A tyrosine stands in a loop of this target, an HNH endonuclease from Chitinophaga, followed by glycine, proline and phenylalanine. It offers a binder both an aromatic ring to lean on and a hydroxyl for hydrogen bonding.

Target sequence: MAIVFEGLSQCPLCGQILDSSKEFMLTPPLTSNTKDPLFVFGDAGLHISCLNKHPLKESLLYHIERGDKVRVAANYICAVDGKLISVPEDILAFGMLTSDLNEPLAEFNFIILNRNNRYKWNKRGEFISLVEEFIRSGKWESYGPFNTLEYFVEKLA

Starting binder, a 94-residue minibinder: MLEKFKELFQKMAALAPDKEERQAVLEIARIILYFFRFPSINDLTEEQIKKLKQIFKKFLERIKKKAKDDKDKKTVEKLMKELEEFFKEMIKNQ

Here is the predicted structure of the unmutated complex.
């Protein structure tokens, strides 16, 4: 969930200060892609009144709910072999790759893999190709010091 | 580690001399907290951690230059030392 400094932090939807005068909710991180429509909603404090009237409310809540389900430890099940991943360092969890469900890359949202099974994953090549196309077509702009999609491709290498 | 990080940011926000620098502190916090909370990146490399540290160093050096007196400059220097210790611990725990 976001860290909010009451009296300093602002709601990204209205630009107004987050404090006790209006109800707000905290969101988890969703994406590091500044071009994603849900980027401004992630890791933020959102005034409930602003969210309730926003056309992306349902998309936001859908992706938050899916993210919450995969963060439960019992749900770290590798998509390749169906087995629980017991070593935290072996977990490769994609999270929300894109909020645009029309993108082919969205098929891979929230997939969890044991990295040791990467060469047994029959969609590995397809995933890498879709990531490369997504970046090449200009759909990704990194928030912070590195590209998360390139990180996932590196871990699959 | 997260509570120590929140404490450090509160101290940095208290030193910001104006609204623009307070917003800059919040953006720096958001960048770092994103990587702490991103579920698939819990093994950041030492190089990535150093890049995150440099973002903080640049902010603190800018605040030090804007400091109104020597007391504030020394407070910033103390925070820079706390920052170094925080990131050393972060690398150690990887």

Nothing here is measured in a lab: every structure is computed, and every effect is judged from the predicted interface. Each variant is built on the reference, the best design so far, and compared with it.

We begin with L26Q, I31K, F38Y and S40P. In helix 2, L26 rests on target F5 and L8, I31 on Y143, and F38 on T148, while loop residue S40 hydrogen-bonds to A93 and Y151. The substitutions leave a much stronger predicted binder, which becomes the reference. The binder shifts: Y38 meets target P29, L30, G67 and R71, P40 meets Y76 and A93, K31 covers Y143 and G144, and Q26 loses steady contact. Proline may stiffen the loop, but no single substitution can claim the gain.

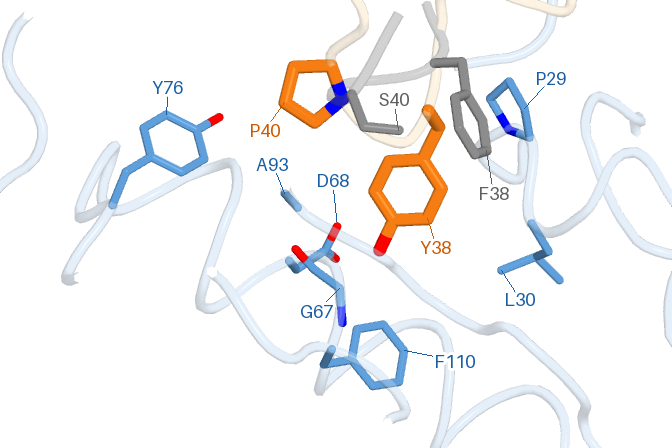
F38Y and S40P near target P29, L30, Y76 and A93, with old side chains gray, new ones orange and target residues blue. Each close-up shows one of several predicted models, with close polar atoms joined by dashes; the text counts only contacts that most of the models share.

Next come A29Q, L33M and L52F. Neither A29 nor L33 has a steady partner, and L52, in helix 3, touches target F146. Under these changes, predicted binding is better, and all three are kept. In a shifted pose, Q29 hydrogen-bonds to the backbone of target I3, M33 grazes P29 and D43, and F52 spans P145 and F146. Longer side chains plausibly reach surface that the old ones missed.

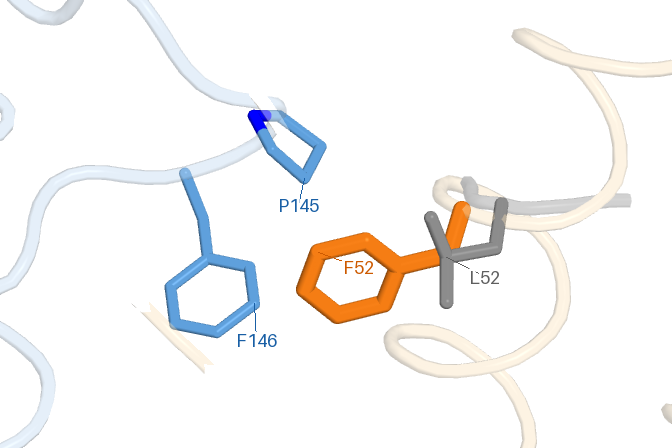
L52F beside target P145 and F146, with the old binder laid onto the new pose.

Consider Q29L, R37T, P39Y and F52L. Q29 and F52 hold the contacts just described, R37 touches target P29 and bonds to the A93 backbone, and loop residue P39 nestles against Y76, I91 and A93. With these in place, the binder is expected to bind far more loosely. No reliable pose emerges. Lost hydrogen bonds, lost packing or crowding could each contribute.

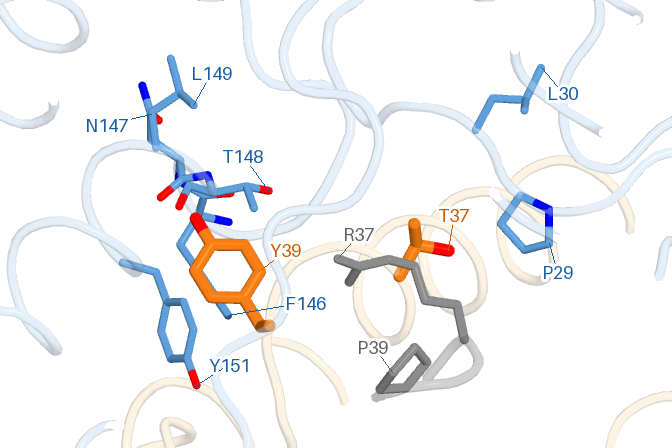
P39Y and R37T laid onto the earlier pose, near target P29, L30, T148 and Y151.

Now take P39Y alone, replacing the proline that lies against target Y76, I91 and A93. Honestly, this mutant looks like a big step backward in predicted binding. Again the complex cannot be placed with confidence, so this substitution suffices for a large loss. Tyrosine is probably too bulky here.

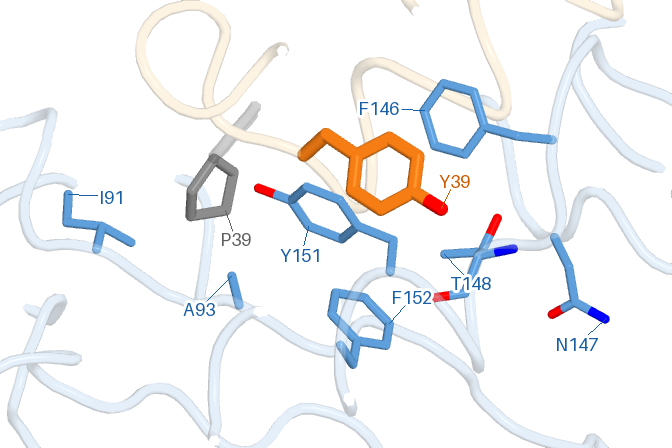
P39Y laid onto the earlier pose, among target I91, A93, Y151 and F152.

Another variant combines E27Y, M33F and P39I. E27 only brushes target Y143, M33 brushes P29 and D43, and P39 sits as before. The computed verdict on binding: greatly worsened. There is no trustworthy pose to inspect. Branched isoleucine may crowd the loop, though either new aromatic ring could share the blame.

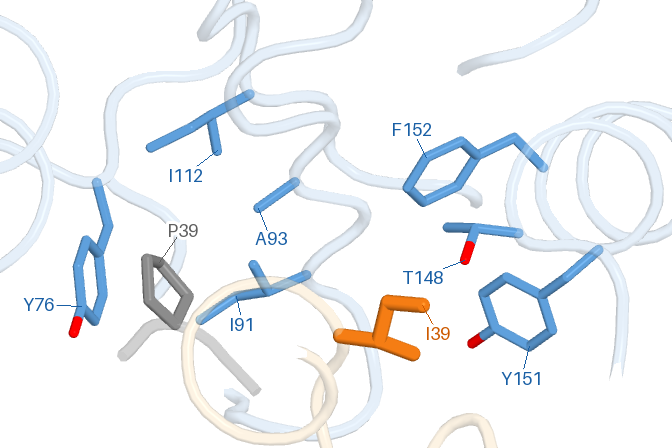
P39I laid onto the earlier pose, among target Y76, I91, A93 and Y151.

We turn to K6R, F9Y, F35L and R37M. In helix 1, K6 touches target I3, and F9 grazes I3 and F5. F35 covers S32 and G144 through F146, while R37 meets P29 and the A93 backbone. Together they leave a weaker predicted binder. R6 keeps I3 and Y9 settles on I3 and F5, but L35 retains only F146, and M37 lies on P29 and R71 without the hydrogen bond. The helix 2 losses are the likelier cause.

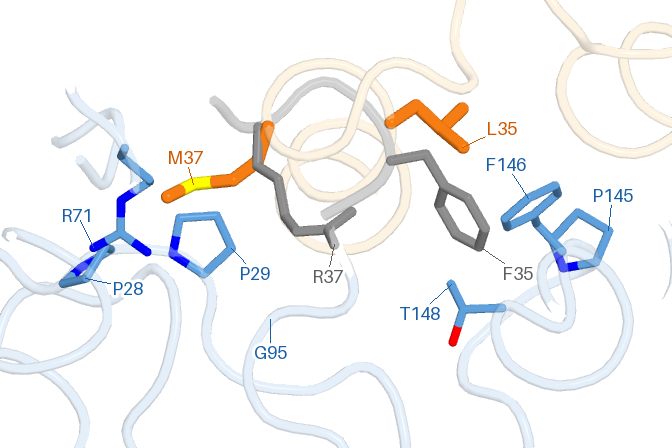
R37M and F35L near target P29, R71, P145 and F146.

D43M replaces a binder loop aspartate that forms salt bridges with target R115 and K155. Under D43M, predicted binding is far worse, and no dependable pose remains. Neutral methionine cannot pair with those positive charges, which probably help anchor the loop.

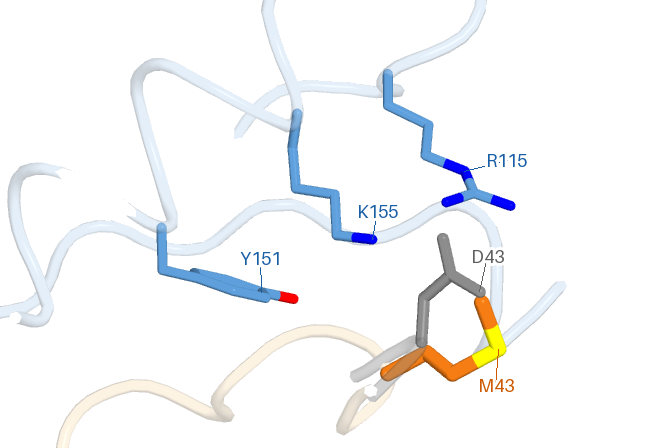
D43M laid onto the earlier pose, beside target R115, Y151 and K155.

P39M puts a flexible side chain where proline meets target Y76, I91 and A93. Once methionine is there, the modelled binder holds the target much more loosely. The pose shifts, M39 lands on Y151, and binder Y34 loses its packing against L30 and T148. Even an unbranched chain seems too large.

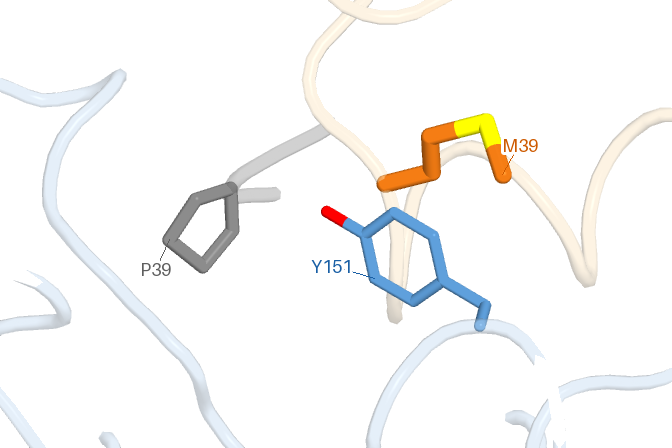
P39M beside target Y151, with the old binder laid onto the new pose.

Now consider E27D, P39A and I63L. E27 brushes target Y143, P39 has its usual partners, and I63 in helix 3 has no steady contact. This mutant looks like an improvement in the prediction, and it becomes the reference. The binder moves, placing A39 on target F146 and Y151 and letting D27 make a backbone hydrogen bond with Y143, while L63 still has no partner. Alanine's part is not isolated, but proline is evidently dispensable, and small size may be what matters.

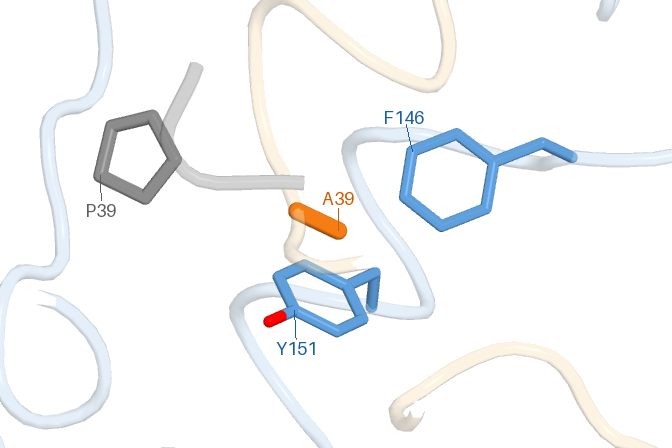
P39A beside target F146 and Y151, with the old binder laid onto the new pose.

R22L, R30W and F35E all fall in helix 2. R22 touches target L8 and hydrogen-bonds to Q10, R30 bonds to the backbone of F39 and G42 and leans on Y143, and F35 rests on F146. The predicted verdict: binding sharply worsened. No credible pose is found. Neither replacement can reproduce arginine's hydrogen bonding, and glutamate brings charge to an aromatic surface, so several causes are plausible.

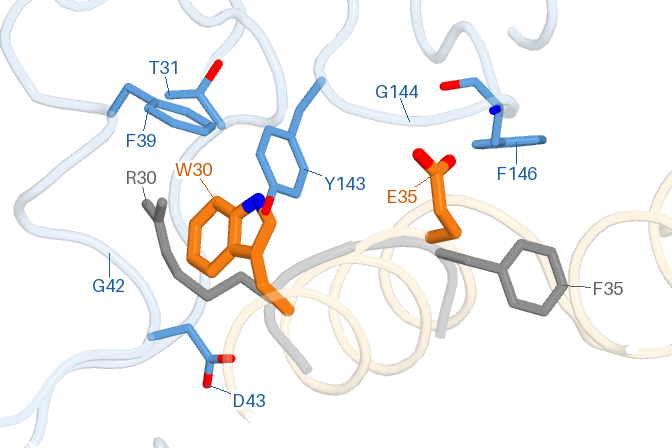
R30W and F35E near target F39, G42, Y143 and F146.

Y34L replaces a helix 2 tyrosine that touches target P29 through S32 and Y143, with hydrogen bonds to the L30 and T31 backbone. It leaves a stronger predicted binder and is carried forward. L34 sits against S32, F146 and T148, while binder R30 picks up the T31 backbone and the D27 side chain bonds to Y143. The smaller leucine may let its neighbors seat better, which would outweigh its own lost bonds.

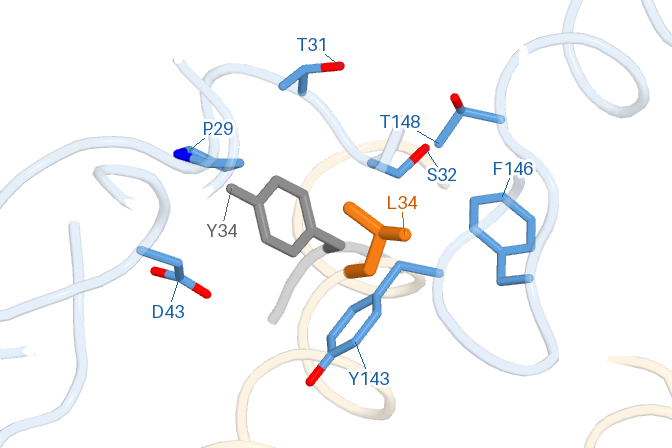
Y34L among target T31, S32, Y143, F146 and T148.

N42Q lengthens a binder loop residue that scarcely reaches target E89. Under N42Q, predicted binding is essentially unaffected, so the reference stands. Q42 does rest against E89, but this polar contact apparently adds little.

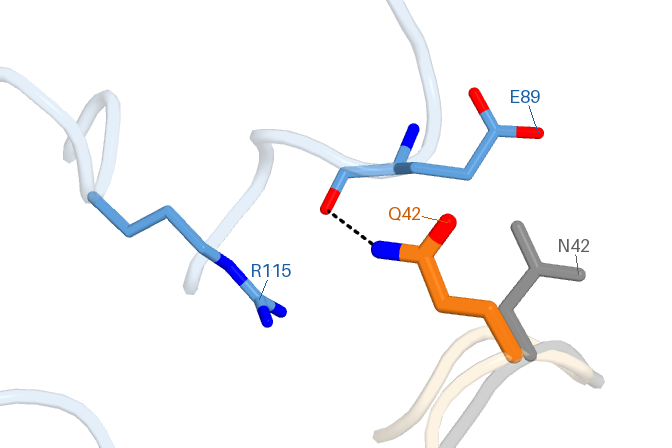
N42Q near target E89 and R115.

F52L, on its own, changes the ring lying on target P145. With leucine restored, the binder is expected to bind far more loosely. L52 hardly reaches P145, and binder L34 loses F146 and T148. An aromatic face suits a proline ring, and this pairing probably steadies the surrounding interface too.

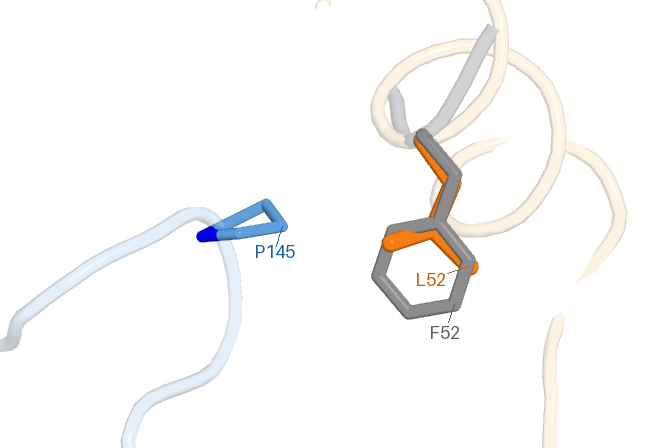
F52L beside target P145.

Next are K19L, Q23E and K51E. In helix 2, K19 touches target G15 and Q23 grazes Q10, while K51 in helix 3 lies on P145. Honestly, the prediction looks like a step backward. L19 and E23 make only glancing contacts, E51 keeps P145, and helix 1 loses packing against target F5 and L8. The shift toward negative charge may matter, but the contacts identify no culprit.

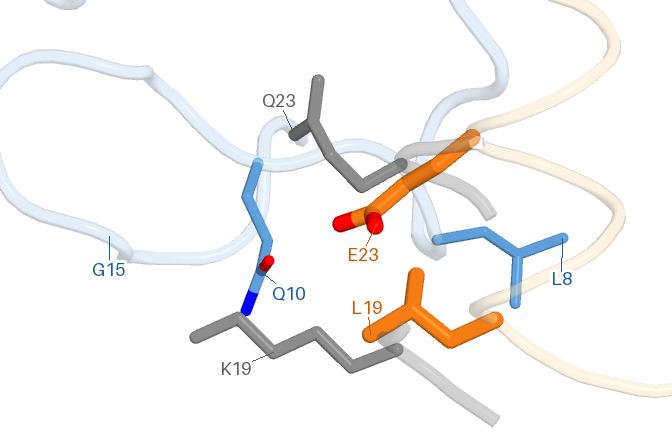
K19L and Q23E near target L8, Q10 and G15.

Take A13L, A14Q, K31M and F35A. In helix 1, A13 touches target L8 and A14 grazes it, while K31 covers Y143 and G144, and F35 meets F146. The computed verdict on binding: worsened. L13 adds F5, M31 adds P145, and Q14 and A35 keep their partners, but binder D27 loses its side-chain bond to Y143 and R30 its bond to T31. Those losses, or the missing ring at 35, may outweigh the extra packing.

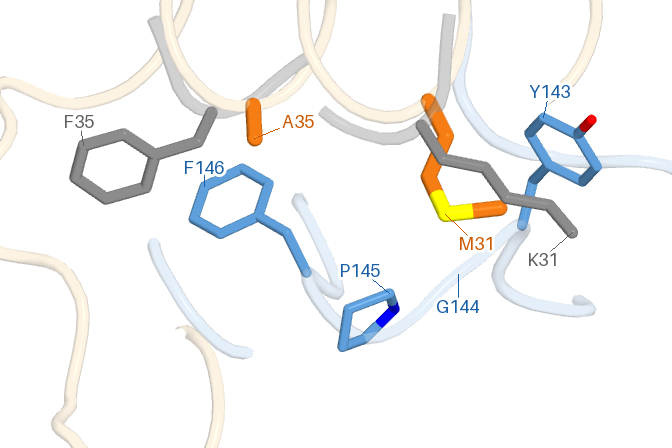
K31M and F35A along target Y143, G144, P145 and F146.

Consider Q10Y, D18N and K58E. Binder Q10 touches target F5, whereas loop residue D18 and helix 3 residue K58 have no steady partners. These leave an about equally good predicted binder, and the reference is unchanged. Y10 reaches both F5 and L8, while N18 and E58 stay out of contact. The added packing brings no evident benefit.

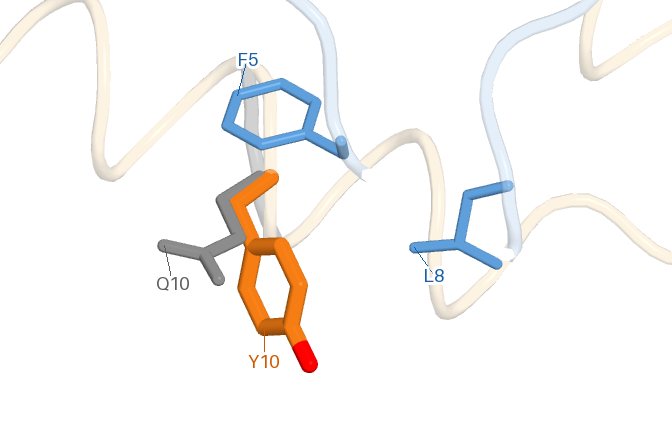
Q10Y beside target F5 and L8.

The best design is therefore the Y34L variant, carrying L26Q, E27D, A29Q, I31K, L33M, Y34L, F38Y, P39A, S40P, L52F and I63L. It has a confidently modelled interface and is predicted to bind far better than the start.

Final binder: MLEKFKELFQKMAALAPDKEERQAVQDIQRKIMLFFRYAPINDLTEEQIKKFKQIFKKFLERLKKKAKDDKDKKTVEKLMKELEEFFKEMIKNQ

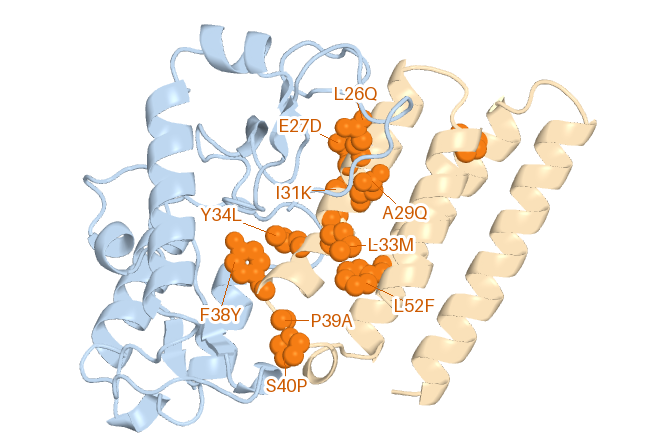
The final complex, target pale blue and binder pale orange, with side chains that differ from the start as orange spheres.

What does this target want? The predictions favor a binder that surrounds the target loop from Y143 to F146, with an aromatic ring at binder position 52 against P145 and a compact hydrophobic leucine at 34 against F146 and T148. They also favor an acidic residue at binder 43, facing target R115 and K155, and a small one at 39, with alanine lying against Y151.

With less certainty, since these were changed only in groups, they favor keeping binder F35 on F146, D27 bonded to Y143, and Q29, R30 and R37 bonded to the target's backbone. Avoid bulk at 39, loss of charge at 43 and a return to leucine at 52, and expect little from longer side chains at binder positions 10 and 42.